Nanobody design against a DUF427 protein

A cysteine, the only one in its chain, sits among aromatic and charged residues at the binding site on the DUF427 domain-containing protein from Algihabitans albus.

The target sequence was: MAETKQKPRIDVVDLSETLEVLFNGEIITRSSRAKVLFEGSLPARYYVPASDVRLELLRPTATKTHCPWKGEANYFSIEVGGKVAEDAVWSYRNPIPEMTKIAGLLSFYPERVDKLHLV

The starting nanobody was: QVKLEESGGGSVQTGGSLRLTCAASGRTSLLYAMGWFRQAPGKEREFVSGIRLYDGHTGYADSVKGRFTISRDNAKNTVDLQMNSLKPEDTAIYYCAASRDHDGFDYEEMYQYWGQGTQVTVSS

The predicted pose of the binder on its target:
């Protein structure tokens, strides 16, 4: 029998380090409660609770994307002092059941912020 | 708001080469990845190759590794697929696709923009 193509391995683990994200001179998040998601050969992605993020600086957008192994992602721009990082943040609000660990958490494009690092 | 145009398809003999080009126009600054998919008669569309636009990381289907090379030209907003050592089983319509998804790469559901496709035919 021919082998069927399998979904990528996805692992979500607690991050021991603090994640800090900076944009236009502001700390957007500094969270000690991040999770890190590993998915095949994709870059590692850090997810933080929304309560650790300065949500008043985020602007929801109409952008949506779909992953068969995580669900629908919703997107936000970051706005600080008139500077905008367009669609720089995503969240799986209602992920597929296997991904409930990241439900409602926020993750950032590192290339769309000024700094994203572990401290 | 993103348009994709493929070029470079055609007919070649087994062992030949073709180079496909995909030109992206419109609001391309938010694209995360571009890639190539193909659909042979009677088969489902499948991933061929992809490239992450911000760092150039590439991926390939196992069936094309070592024969196909994906590349991008940042100044022209183009992505090329160099196809060498072509076989009859490479015969398909080849589609360029582009993704805004933060993880978009090898699953077609993660791509929001699609070209109309270009035929590649490889004869024995």
């Amino acid at each position: 029998m021919a082998e069927t193509k399998q979904k990528p391995r996805i692992d979500v683990v607690d991050l021991s380090e603090t994640l800090e994200v900076l944009f236009n001179g502001e700390i957007i998040t500094r969270s000690s409660r991040a999770k890190v998601l590993f998915e095949g050969s994709l870059p590692a992605r850090y997810y933080v609770p929304a309560s650790d993020v300065r949500l008043e600086l985020l602007r929801p957008t109409a952008t949506k994307t779909h992953c068969p192994w995580k669900g629908e992602a919703n997107y936000f721009s970051i706005e600080v002092g008139g500077k905008v990082a367009e669609d720089a943040v995503w969240s799986y609000r209602n992920p597929i059941p296997e991904m409930t660990k990241i439900a409602g958490l926020l993750s950032f494009y590192p290339e769309r912020v000024d700094k994203l690092h572990l401290v | 708001q993103v348009k994709l145009e493929e070029s470079g398809g055609g007919s070649v003999q087994t062992g030949g080469s073709l180079r496909l080009t995909c030109a992206a126009s419109g609001r391309t600054s938010l694209l995360y990845a571009m890639g190539w998919f193909r659909q042979a008669p009677g088969k489902e569309r499948e991933f061929v190759s992809g490239i992450r636009l911000y760092d150039g990381h590439t991926g390939y289907a196992d069936s094309v590794k070592g024969r196909f090379t994906i590349s991008r030209d940042n100044a022209k907003n183009t992505v090329d697929l160099q196809m060498n050592s072509l076989k009859p089983e490479d015969t398909a319509i080849y589609y360029c696709a582009a993704s805004r998804d933060h993880d978009g790469f090898d699953y077609e559901e993660m791509y929001q923009y699609w070209g109309q496709g270009t035929q590649v035919t490889v004869s024995s």

All structures and binding effects here were predicted by computer, and none was measured. Numbering runs sequentially along each chain, without an antibody scheme. Substitutions always refer to the binder, and each step was made on, and compared with, the best design so far.

The first step was Asp103Leu, in CDR3. The aspartate formed salt bridges with target Arg45 and Lys70 and lay against Leu42, close to the like-charged Glu39. The variant ranked far worse and was dropped. It could not be placed reliably on the target, probably because leucine offered the basic side chains no countercharge.

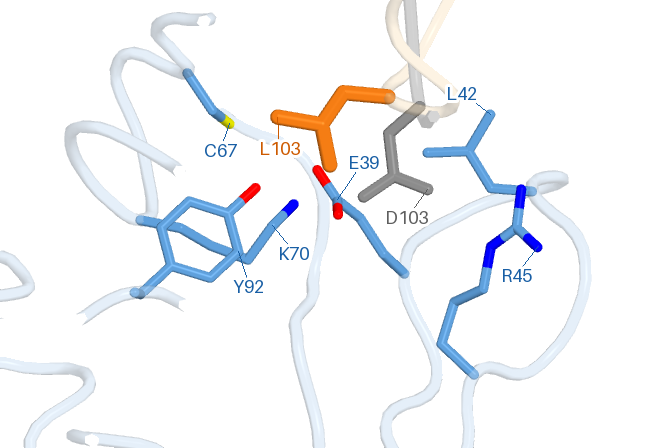
Asp103Leu overlaid on the earlier pose near Glu39, Arg45 and Lys70, with the old side chain gray, the new one orange and target residues blue. The close-ups each come from a single predicted structure, whose polar contacts are dashed; some don't hold up in repeat predictions, and the text doesn't count them.

Phe105Gln replaced a CDR3 ring that only grazed target Leu42. This substitution was predicted to boost binding and was kept. Glutamine settled against Leu42, so its flexible chain may have fitted there more easily.

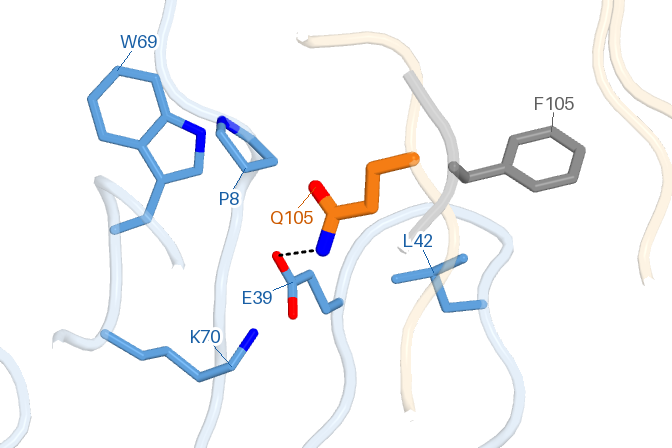
Phe105Gln with target Leu42, Trp69 and Lys70.

Tyr32Arg + Arg52Met + Asp101Thr altered every CDR. Tyr32 hydrogen-bonded to target Arg45 and rested on Tyr109, Arg52 lay against target Pro43, and Asp101 touched and hydrogen-bonded to target Thr65. The combination ranked far worse and was discarded, with no dependable binding mode. Putting an arginine near target Arg45 could have caused repulsion, but no substitution could be singled out.

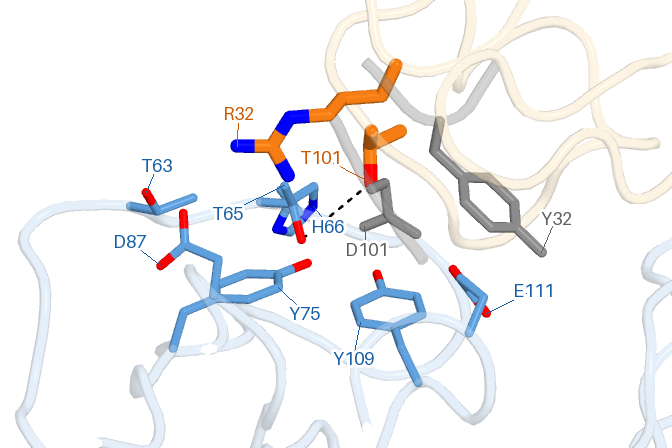
Tyr32Arg and Asp101Thr with target Thr65, Tyr109 and Glu111.

Met110Phe changed the CDR3 residue lying against target Cys67. It was predicted to diminish binding, so methionine stayed. The ring reached target Pro68 and Trp69 as well, but binder Asp103 lost its salt bridge to Arg45. In this version of the loop, the extra packing may have come at the expense of charge pairing.

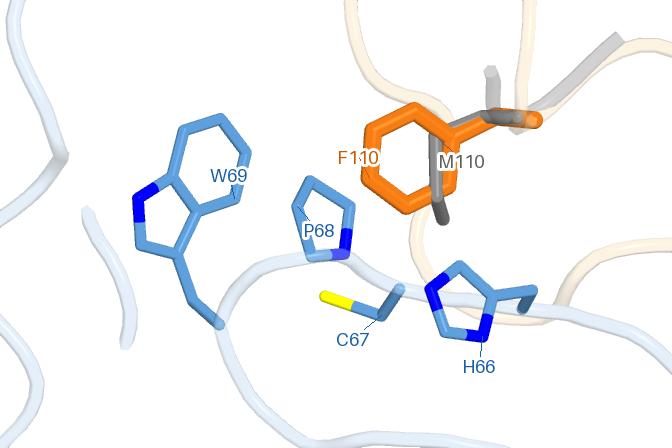
Met110Phe with target Cys67, Pro68 and Trp69.

His102Phe came next. This CDR3 histidine nestled among target Trp90, Tyr92 and Tyr109 and hydrogen-bonded to Tyr75, Trp90 and Tyr92, while its backbone bonded to Arg45 and Tyr109. Phenylalanine ranked far worse and was rejected. No trustworthy complex emerged. Although lined with aromatic rings, this pocket probably needed the hydrogen-bonding nitrogens that histidine has and phenylalanine lacks.

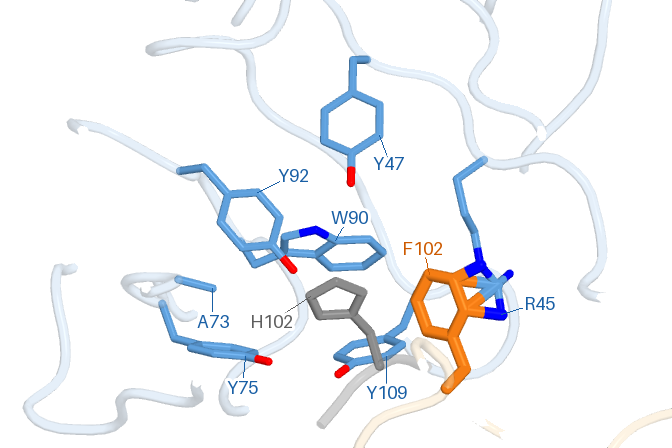
His102Phe with target Tyr75, Trp90, Tyr92 and Tyr109.

Asp101His exchanged the CDR3 aspartate that touched and hydrogen-bonded to target Thr65. The result ranked better and became the best design so far. Histidine preserved both interactions, and binder Met110 gained contact with Pro68, although His102 lost its backbone bond to Tyr109. A largely neutral ring that could still hydrogen-bond may have suited this spot better than a carboxylate.

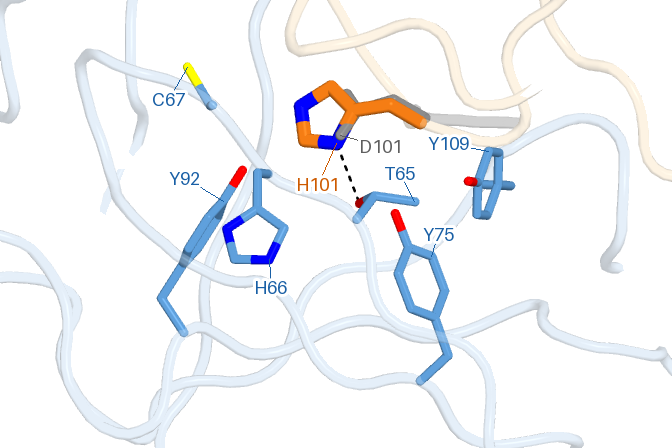
Asp101His with target Thr65, His66 and Tyr109.

The next step was Leu30Arg + His101Asn + Glu109Asp. Leu30, in CDR1, lay against target Glu86 and bonded through its backbone to Arg112. In CDR3, His101 held target Thr65, and Glu109 paired with target Lys5. The set was predicted to diminish binding sharply and was not kept. The binder's placement became uncertain. Repulsion from target Arg112 or the shorter reach of aspartate might have contributed, but the effects could not be separated.

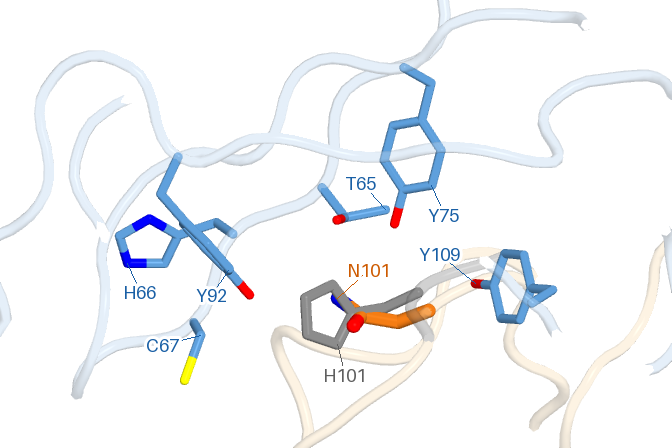
His101Asn with target Thr65, His66 and Tyr109.

Tyr32Thr shortened the CDR1 residue that hydrogen-bonded to target Arg45 and rested on Tyr109. It ranked far worse, and tyrosine was retained. Threonine still touched Tyr109 but no longer bonded to Arg45. In CDR3, His101 and Asp103 picked up packing on target Cys67 and Arg45, respectively, yet lost their polar links to Thr65 and Lys70. The long tyrosine may therefore have helped to position the neighboring loop too.

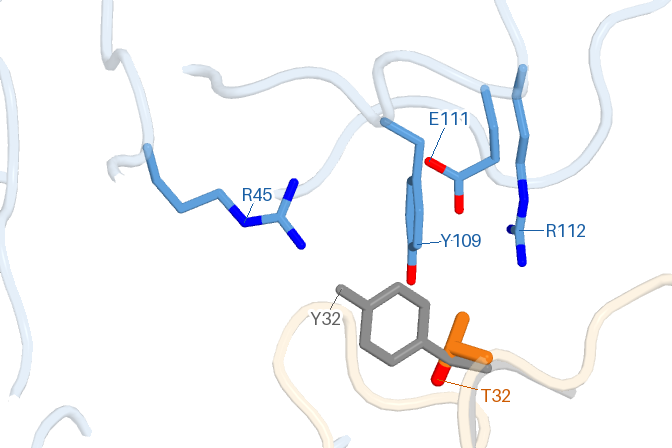
Tyr32Thr with target Arg45 and Tyr109.

Tyr54Asp concerned a CDR2 ring lying against target Glu111. Predicted binding diminished, and the substitution was set aside. Aspartate kept the contact but brought negative charges together, the likeliest cause. Farther away, binder Glu109 lost its salt bridge to Lys5, and His101 gained contact with Cys67.

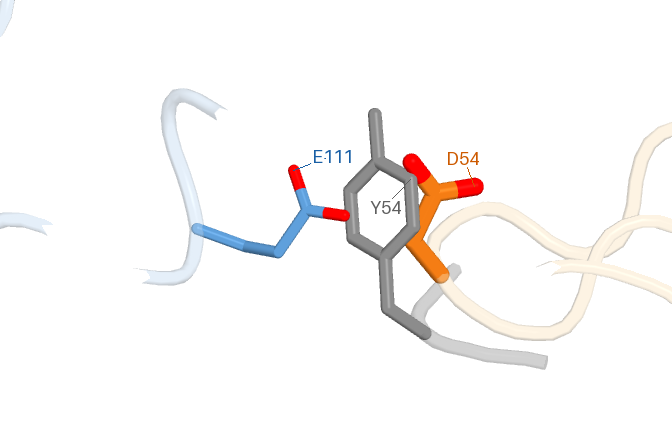
Tyr54Asp with target Glu111.

Arg52Lys + Asp103Gly + Gly104Leu followed. Arg52, in CDR2, rested on target Pro43, Asp103 paired with target Arg45 and Lys70, and Gly104 just brushed target Leu42. This variant ranked worse and was abandoned. The new leucine packed against target Pro8, Glu39 and Leu42, but the lysine and glycine made only glancing contact. The salt bridges of Asp103 and Glu109 disappeared, as did the bond from His101 to Thr65. Added hydrophobic contact apparently did not cover the combined losses.

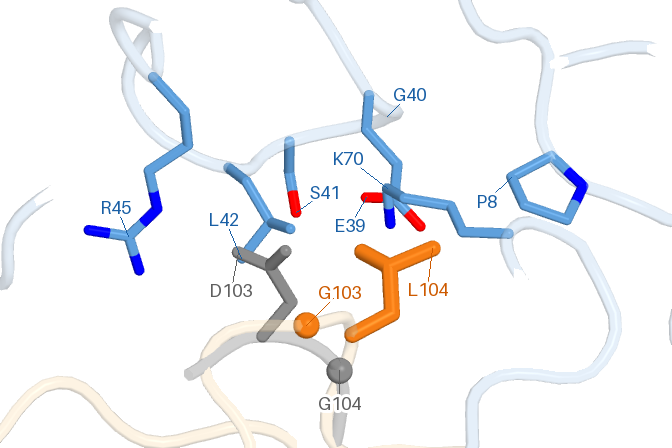
Asp103Gly and Gly104Leu with target Pro8, Glu39, Leu42, Arg45 and Lys70.

Gln105Phe + Tyr107Ile + Met110Phe lay wholly within CDR3. Gln105 by then had no consistent target contact. Tyr107 lay against target Lys5, Pro68 and Trp69, hydrogen-bonding to Trp69 and the Gln6 backbone, and Met110 touched target Cys67 and Pro68. Together these substitutions were predicted to boost binding, and all were carried forward. Isoleucine kept the tyrosine's packing without its hydrogen bonds, Phe110 touched only Cys67, and Phe105 made no lasting contact. Binder Asp106 came against Lys5, while Glu109 lost its salt bridge there. Met110Phe had ranked worse alone, so its effect may have depended on its neighbors, perhaps on room left by the smaller isoleucine. The contacts did not establish which substitution helped.

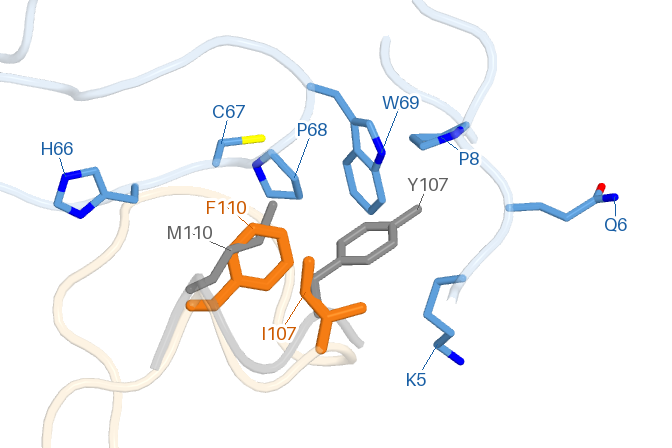
Tyr107Ile and Met110Phe with target Lys5, Cys67, Pro68 and Trp69.

His101Asn + Ile107Tyr + Phe110Met altered the residue bonded to target Thr65, the one spanning Lys5, Pro68 and Trp69, and the one on Cys67. The outcome ranked worse, leaving the best design so far unchanged. Asparagine still touched Thr65, but its hydrogen bonds went to the target's His66 backbone and Tyr109. Tyrosine regained the bond to Gln6 but missed Pro68, and methionine stayed on Cys67. Binder Asp103 gained a bond to Tyr92 while losing Leu42 and its salt bridge to Arg45, a rearrangement that may explain the decline.

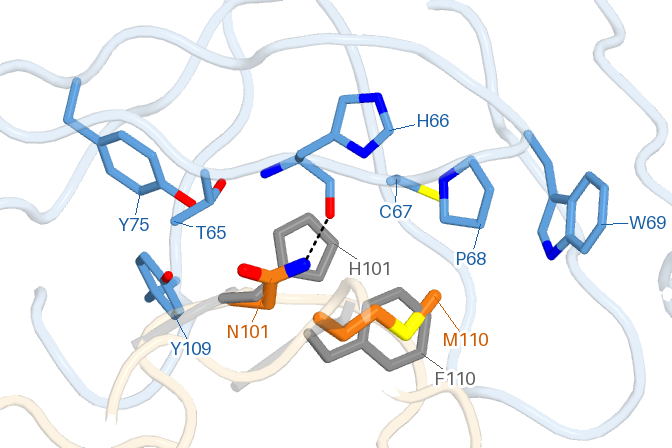
His101Asn and Phe110Met with target Thr65, His66, Cys67 and Tyr109.

His101Ile changed only the residue that touched and hydrogen-bonded to target Thr65. A large drop in binding was predicted, so histidine remained. The variant found no convincing position on the target. Isoleucine's branched side chain cannot hydrogen-bond, and polarity or shape probably mattered here, since both aspartate and histidine had bonded to Thr65.

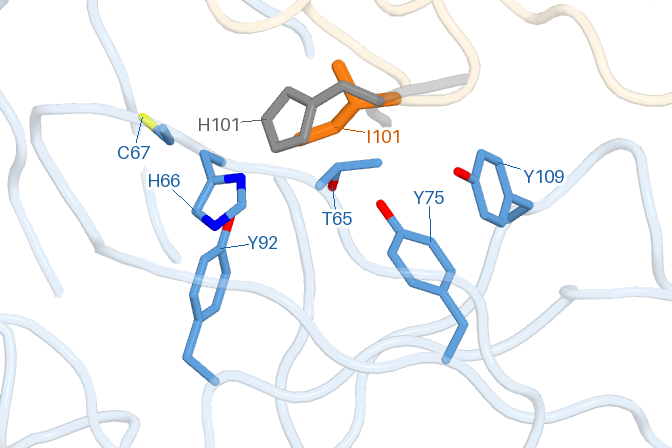
His101Ile overlaid on the earlier pose near target Thr65, His66 and Tyr109.

Asp103Glu + Asp106Tyr + Phe110Glu again reworked CDR3. Asp103 paired with target Arg45 beside Leu42 and Glu39, Asp106 touched target Lys5, and Phe110 covered target Cys67. The design ranked far worse and was dropped, its docking too uncertain to interpret. A longer acid near Glu39 and a charge against Cys67 were plausible liabilities, though neither was tested alone.

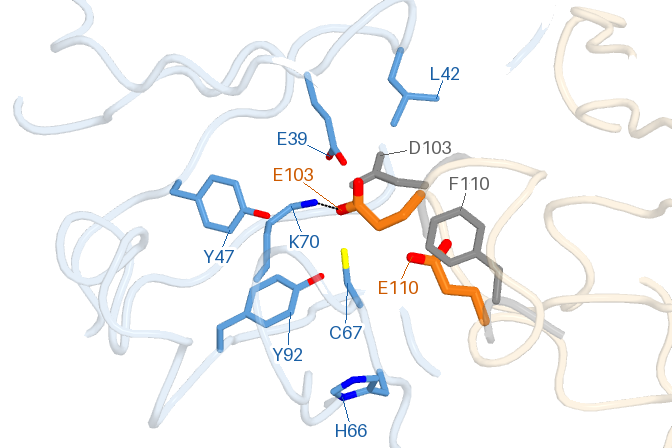
Asp103Glu and Phe110Glu with target Glu39, Leu42, Cys67 and Lys70.

Gln112Tyr enlarged a CDR3 residue that scarcely reached target Thr65. It was predicted to diminish binding greatly and was not adopted. The tyrosine lay against Thr65 and hydrogen-bonded to the target's His66 backbone, so the contacts did not explain the result.

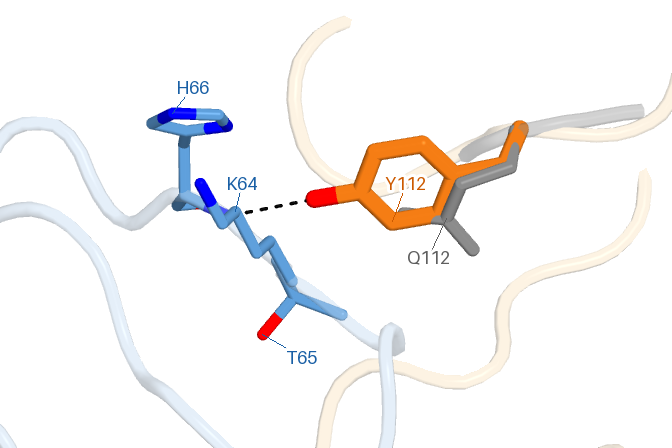
Gln112Tyr with target Lys64, Thr65 and His66.

The best design overall came from the eleventh step. It carried Asp101His + Tyr107Ile + Met110Phe, with position 105 back at phenylalanine. It ranked far better than the starting nanobody, and its interface was modelled with confidence.

Its sequence was: QVKLEESGGGSVQTGGSLRLTCAASGRTSLLYAMGWFRQAPGKEREFVSGIRLYDGHTGYADSVKGRFTISRDNAKNTVDLQMNSLKPEDTAIYYCAASRHHDGFDIEEFYQYWGQGTQVTVSS

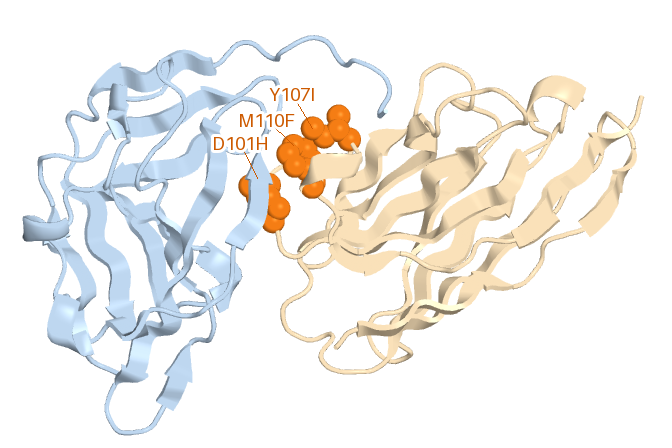
The final complex, with the target pale blue, the binder pale orange and side chains differing from the start as orange spheres.

For this target, the predictions favored a polar core in CDR3. That meant histidine at binder position 102 in the pocket of target Tyr75, Trp90 and Tyr92, aspartate at 103 facing target Arg45, and a hydrogen-bonding residue at 101 against target Thr65, with histidine the best tried. Tyrosine was preferred at 32, reaching target Arg45 and Tyr109, and at 54, beside target Glu111. Isoleucine at 107 and phenylalanine at 110 gave hydrophobic cover to target Cys67, Pro68 and Trp69, but were favored only in combination. Binder Arg27 and Arg100 paired with target Glu86 and Asp87, though neither was varied.

The predictions argued against purely hydrophobic side chains at binder positions 101 to 103, a short residue at 32, an acid at 54 and tyrosine at 112. Extra contacts alone did not ensure a better ranking, especially when existing hydrogen bonds or salt bridges were lost in exchange.